# Substitutions in a nanobody designed against an SS18 N-terminal domain-containing protein

The target is an SS18 N-terminal domain-containing protein from Percomorphaceae.

Target sequence: MSVAFPSARPRTKGEVTPQSIQKMLDENHHLIQCIMDYQSKGKTAECTQYQQILHRNLVYLATIADSNQNMQSPPSHPSPTHTS

Starting nanobody (VHH), numbered sequentially along the chain: QVQLQESGGGLVQAGGSLRLSCAASGHTSSILRIGWFRQAPGKEREFVGAIIWADGKPSYADSVKDRFTISRDNAKNTVYLEMNNLKPEDTAVYYCAADTPYGGYGIGEDAYDYWGQGTQVTVSS

All structures and outcomes here are predictions rather than measurements, and real binding may differ.

## 1. I52V + G103Y + G106P

With I52V + G103Y + G106P, computed binding goes down sharply. In the starting design, I52 in CDR2 rests against target Y50, while the CDR3 glycines only graze the target, G103 at R9 and G106 at M24 and Y60. The candidate cannot be placed reliably. Replacing two glycines may restrict the loop's shape, but no single substitution can be blamed. The starting design is kept.

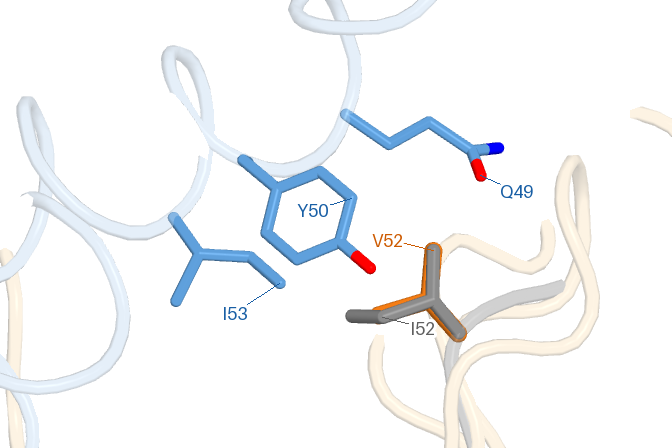
I52V near target Q49, Y50 and I53, with the candidate overlaid on the earlier pose, the old side chain gray, the new one orange and target residues blue. Each close-up shows one of several predicted models, with close polar atoms joined by dashes; the text counts only contacts that most of the models share.

## 2. A111G

A111G is predicted to impair binding. A111 in CDR3 makes only marginal contact with target R56, yet without its methyl group the binder has no dependable placement. So light a contact hardly explains this; glycine may make the loop too flexible.

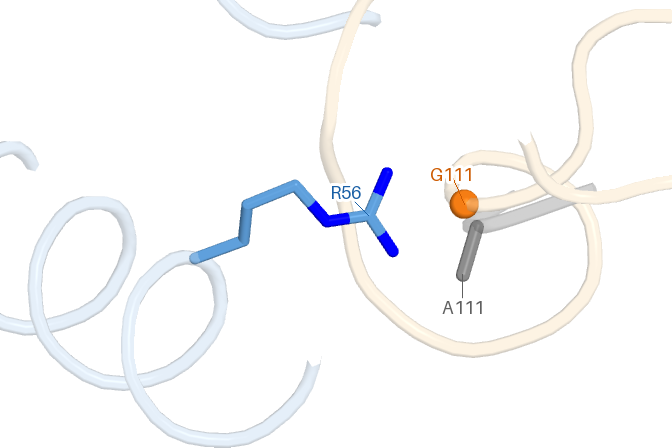
A111G beside target R56.

## 3. D99E

Predicted binding is much stronger with D99E. D99 in CDR3 forms a salt bridge with target R56. Glutamate, one methylene longer, keeps the bridge and also lies against the arginine, so the extra reach probably gives a better fit.

The binder shifts, bringing its I52, A54 and D55 against target I53, E46 and Y38, respectively. Binder R33 is no longer near the like charge of target R56, although binder K57 loses its hydrogen bond to target Y38. D99E is carried forward.

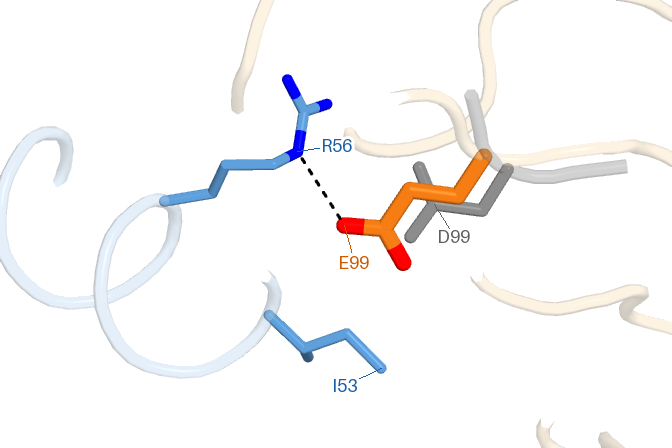
D99E with target I53 and R56.

## 4. T28I + L32I + G104D

T28I + L32I + G104D scores above the best design so far. Position 28 in CDR1 has no lasting target contact before or after. I32, like the leucine, sits against target Q49, Q52 and I53, and D104 keeps the glycine's backbone hydrogen bond to target R56.

Binder P101 gains contact with target Q52, while binder Y105 loses its links to target A8 and R11, and binder D113 its salt bridge to R11. These changes do not clearly explain the gain. All three substitutions are carried forward.

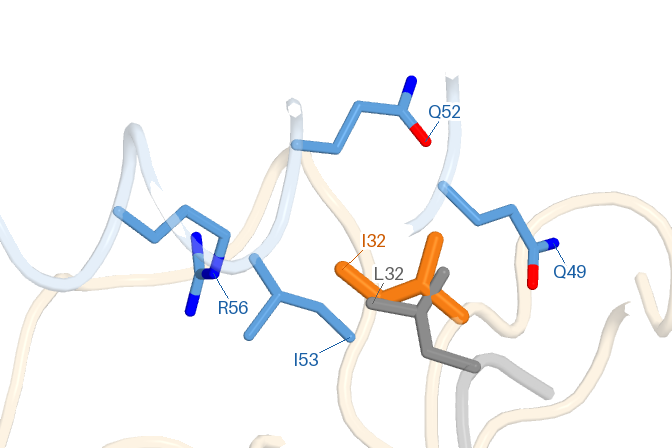
L32I among target Q49, Q52, I53 and R56.

## 5. P101G

P101G is predicted to be strongly deleterious. The CDR3 proline leans on target Q52, whereas glycine only brushes target R56. Proline also restricts the backbone, so the substitution probably costs both contact surface and loop rigidity.

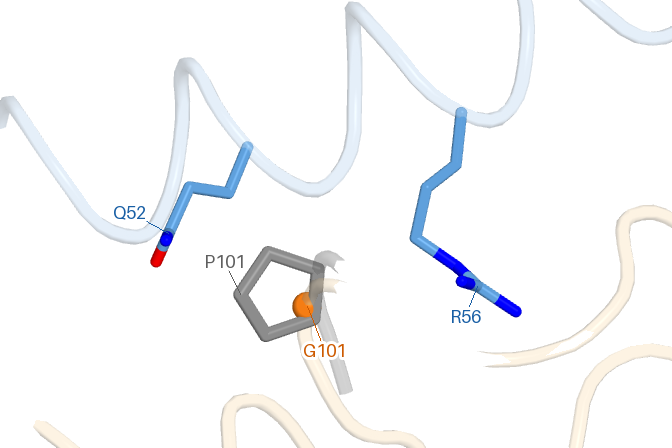
P101G near target Q52 and R56.

## 6. D104P

D104P is predicted to be neutral. The backbone hydrogen bond to target R56 survives, which suggests that the aspartate side chain is dispensable at this stage. Binder P101 gains a backbone bond to the same arginine, and binder Y105 loses contact with target Y60. D104 stays.

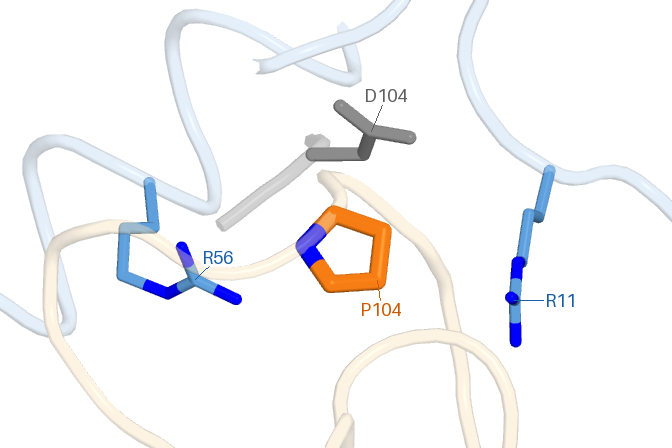
D104P with target R11 and R56.

## 7. D55V + G106N

D55V + G106N makes predicted binding much weaker. D55 in CDR2 hydrogen-bonds to target Y38 and Y50, which a valine side chain cannot do. G106 lies at the edge of target M24 and Y60, where asparagine may not fit. The candidate has no reliable pose, and either substitution could be responsible.

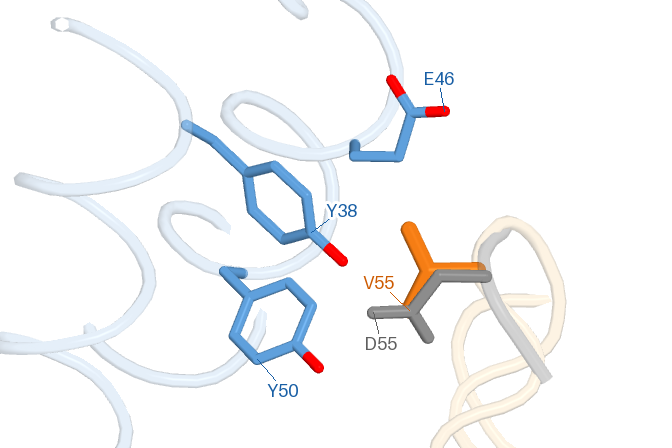
D55V, overlaid on the earlier pose, near target Y38, E46 and Y50.

## 8. R33Y + Y102T + Y105T

R33Y + Y102T + Y105T scores far below the best design so far. Binder R33 normally pairs with target E27 and touches I53. Binder Y105 covers target R56, V59 and Y60, while binder Y102 only skims R56. Losing a charge and a broad aromatic surface together may be why no convincing complex emerges.

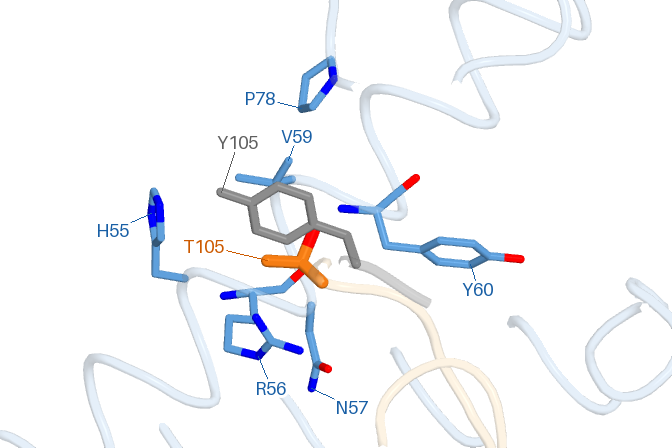
Y105T, overlaid on the earlier pose, with target residues including R56, V59 and Y60.

## 9. R33H

R33H alone sends computed binding far down. Histidine is shorter than arginine and mostly uncharged at neutral pH, so it is unlikely to maintain the salt bridge to target E27 or the same contact with target I53. The binder's placement becomes uncertain, suggesting that this CDR1 arginine is an anchor.

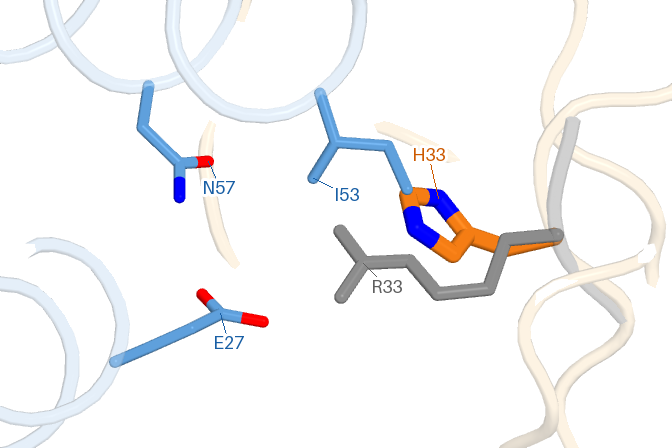
R33H, overlaid on the earlier pose, near target E27, I53 and N57.

## 10. D104Q

Predicted binding is essentially unchanged by D104Q. As with proline, the backbone bond to target R56 persists, binder P101 gains another, and binder Y105 leaves target Y60. Three quite different residues fare alike, so the backbone seems to matter more here than the side chain. D104 is retained.

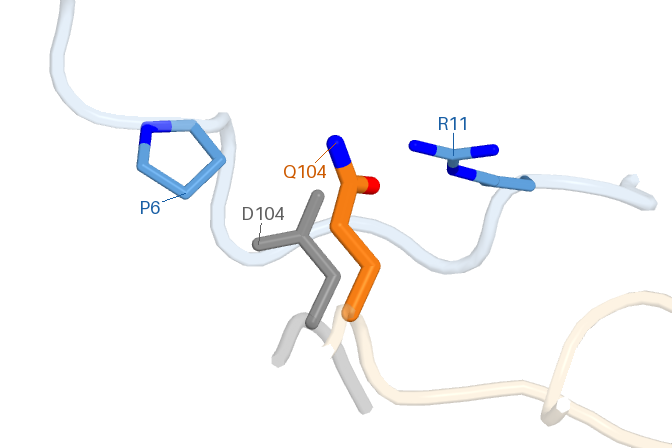
D104Q near target P6 and R11.

## 11. A54R + Y105W

A54R + Y105W is predicted to impair binding severely. At binder position 54, arginine keeps the backbone bond to target Q49 but trades contact with target E46 for A45. Tryptophan meets the same target residues as the tyrosine: R56, V59 and Y60. The pose moves, and binder I52 and D55 lose their close fit with target I53 and Y38. Extra bulk at either site may displace CDR2.

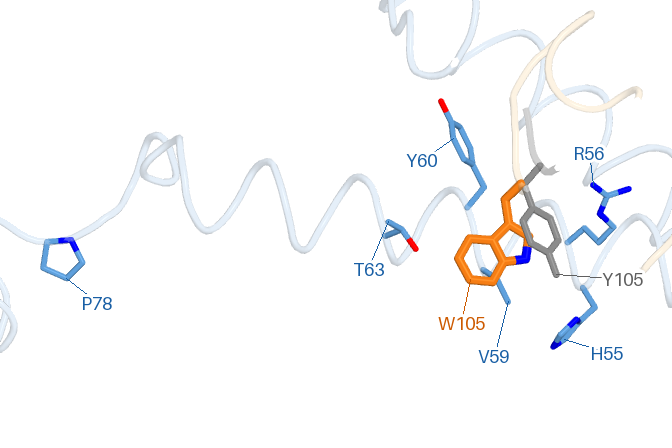
Y105W with target residues including R56, V59 and Y60.

## 12. Y105G + I107V

Computed binding goes down with Y105G + I107V. Glycine gives up the ring that covers target R56, V59 and Y60. Valine still reaches target Y60, but not S20 and M24 as isoleucine does. Binder D104 also loses its backbone bond to target R56. A new salt bridge from binder D113 to that arginine apparently cannot make up for these losses.

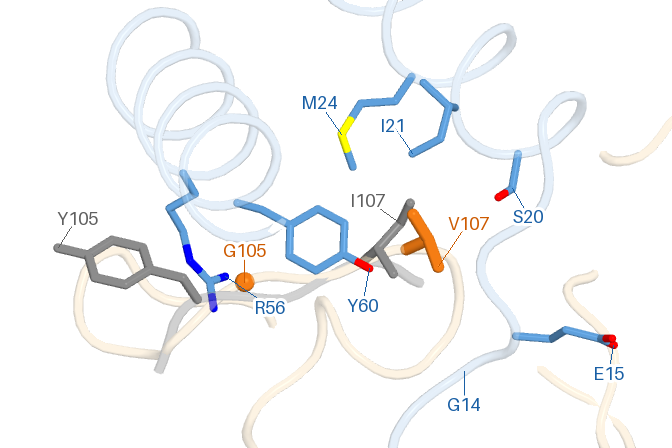
I107V and Y105G with target residues including S20, M24, R56 and Y60.

## 13. I52Y + Y105F + E109D

For I52Y + Y105F + E109D, predicted binding is far weaker. Binder Y52 adds target L31 to the Y50 and I53 contacts, F105 keeps the tyrosine's partners, and the pose shifts. The shorter D109 loses the salt bridge that E109 makes with target R11. Crowding at 52, the missing hydroxyl at 105 and the lost bridge are all possible causes.

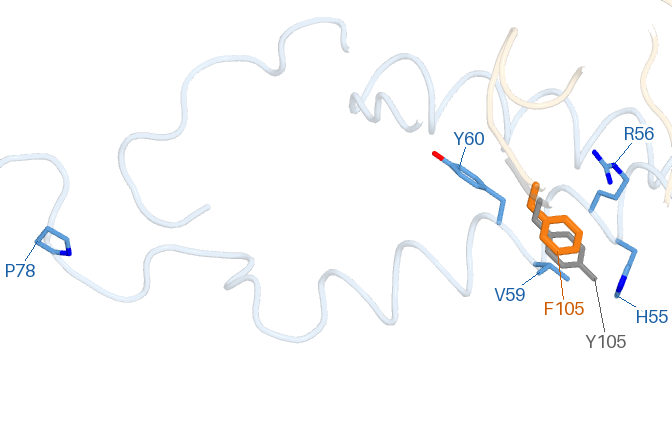
Y105F with target residues including R56, V59 and Y60.

## 14. D55Q

D55Q is predicted to be highly deleterious. Aspartate hydrogen-bonds to both target Y38 and Y50. Glutamine touches both rings and target E46 but bonds only to Y38. The binder moves, and its I52, A54 and P101 lose contact with target I53, E46 and Q52, respectively. A short, charged carboxylate seems better suited to bridging the two tyrosines than a longer, neutral amide.

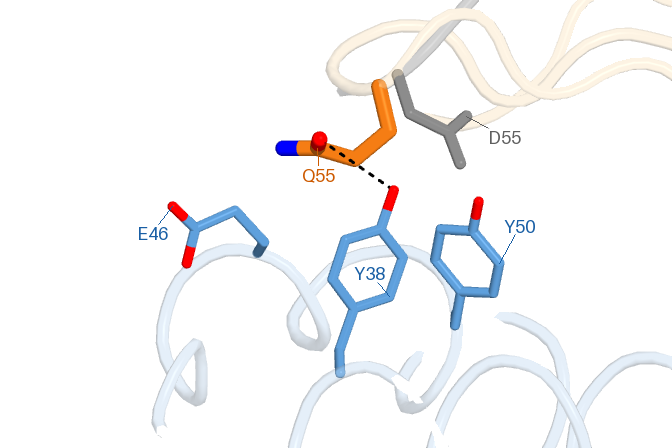
D55Q with target Y38, E46 and Y50.

## 15. I32F + D104N

I32F + D104N scores far below the best design so far. Unlike isoleucine, F32 lies against target L31 and Y50 in place of Q49 and Q52, keeping only I53. In the altered pose, binder R33 and I52 both lose target I53, and N104 lacks the backbone bond to target R56. Since position 104 tolerates other residues, the bulky ring is the likelier cause, although it is not tested alone.

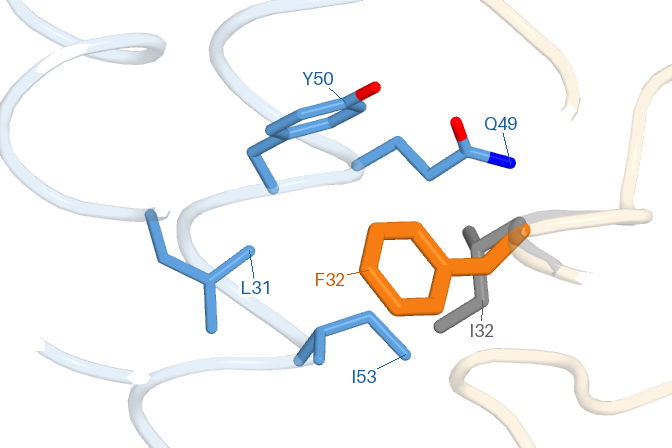
I32F, with the old binder overlaid on the new pose, near target L31, Q49, Y50 and I53.

## 16. A54N + D110F

With A54N + D110F, computed binding goes up. N54 gives up alanine's contact with target E46, but keeps the backbone bond to target Q49 and adds a side-chain hydrogen bond to it. Whereas D110 touches target R11, F110 lies along K13 and G14 of the same loop, where a flat ring may suit the lysine's methylenes and the exposed glycine backbone.

Binder W53 and K57 gain hydrogen bonds to target Q49 and Y38, respectively, and binder D104 meets target R11. Either substitution may supply the benefit, and both are carried forward.

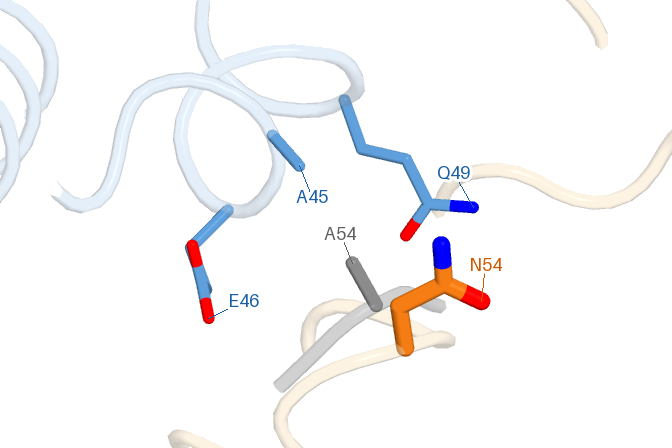
A54N with target A45, E46 and Q49.

## 17. I32Y

I32Y is predicted to impair binding greatly. Isoleucine fits against target Q49, Q52 and I53, whereas the tyrosine candidate finds no well-defined position. Together with the phenylalanine result, this suggests that an aromatic ring is too large for this patch of helix.

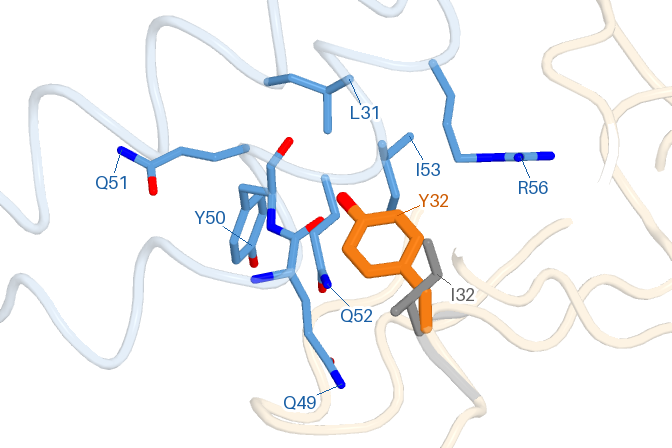
I32Y, overlaid on the earlier pose, with target residues including Q49, Q52 and I53.

## 18. I32L + D55S + Y105W

Predicted binding is much weaker after I32L + D55S + Y105W. L32 keeps the isoleucine's partners. W105 retains the tyrosine's helix contacts and the backbone bonds it now makes with target R11 and K13. S55, however, bonds only to target Y50, and target Y38 loses its hydrogen bonds to binder positions 55 and 57. That loss is a plausible cause, though the other substitutions may contribute.

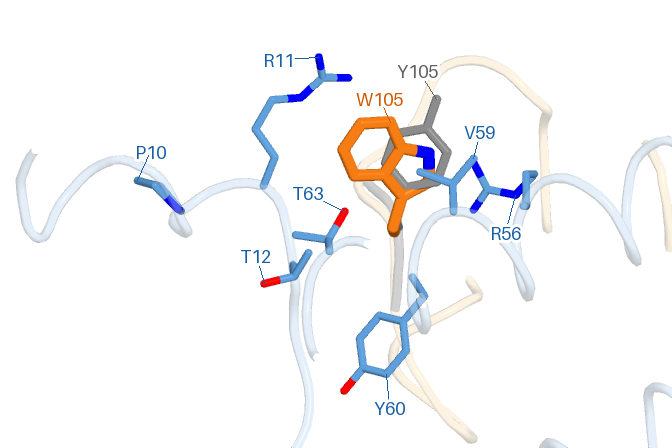
Y105W with target residues including R11, T12, R56, V59 and Y60.

## 19. D55Y + G106S + I107G

Computed binding goes down steeply with D55Y + G106S + I107G. In the best design so far, I107 makes a backbone bond with target K13 and nestles among target G14, S20, I21, M24 and Y60. Glycine removes that hydrophobic side chain, serine enlarges the lightly contacting position 106, and tyrosine replaces the carboxylate bridging target Y38 and Y50. No trustworthy pose results, and the three effects cannot be separated.

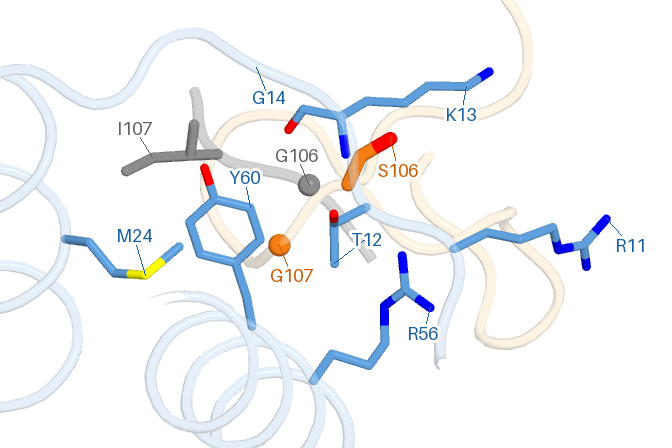
I107G and G106S, overlaid on the earlier pose, with target residues including K13, G14, M24 and Y60.

## The final design and what the predictions favor

Candidate 16 is the best overall. It carries T28I + L32I + A54N + D99E + G104D + D110F, its interface is confidently modelled, and its predicted binding is much stronger than that of the starting design.

Final sequence: QVQLQESGGGLVQAGGSLRLSCAASGHISSIIRIGWFRQAPGKEREFVGAIIWNDGKPSYADSVKDRFTISRDNAKNTVYLEMNNLKPEDTAVYYCAAETPYGDYGIGEFAYDYWGQGTQVTVSS

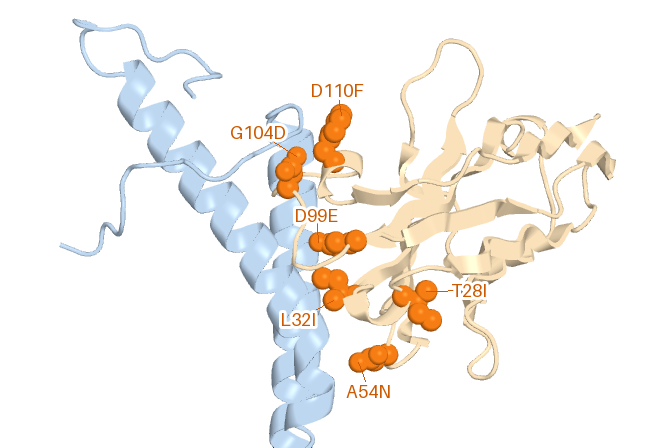
The whole final complex, with the target pale blue, the binder pale orange and side chains that differ from the start as orange spheres.

In CDR1, the predictions favor arginine at 33 to pair with target E27, and an aliphatic residue such as isoleucine at 32 against target Q49, Q52 and I53. In CDR2, they favor aspartate at 55 to bridge target Y38 and Y50. The backbones of binder I31, W53 and N54 hold target Q49, as does the N54 side chain.

In CDR3, glutamate at 99, paired with target R56, gives the only predicted gain traced to a single substitution. The backbones of binder T100, G103, D104 and A111 bond to the same arginine, and P101 and A111 probably support the loop's shape. Binder Y105 and I107 supply aromatic and aliphatic surface around target M24, V59 and Y60, while their backbones pair with the target loop at R11 and K13. Binder F110 covers that loop, though its benefit is seen only together with N54. Binder D104 ends up forming salt bridges with target R11 and K13, so its earlier tolerance of substitution may no longer hold.

The predictions argue against aromatic rings at binder position 32, replacing R33 or D55, and glycine at 101 or 111. Changes at 52, 105, 106 and 107 also warrant caution: every candidate containing one scores lower, although none is tested alone.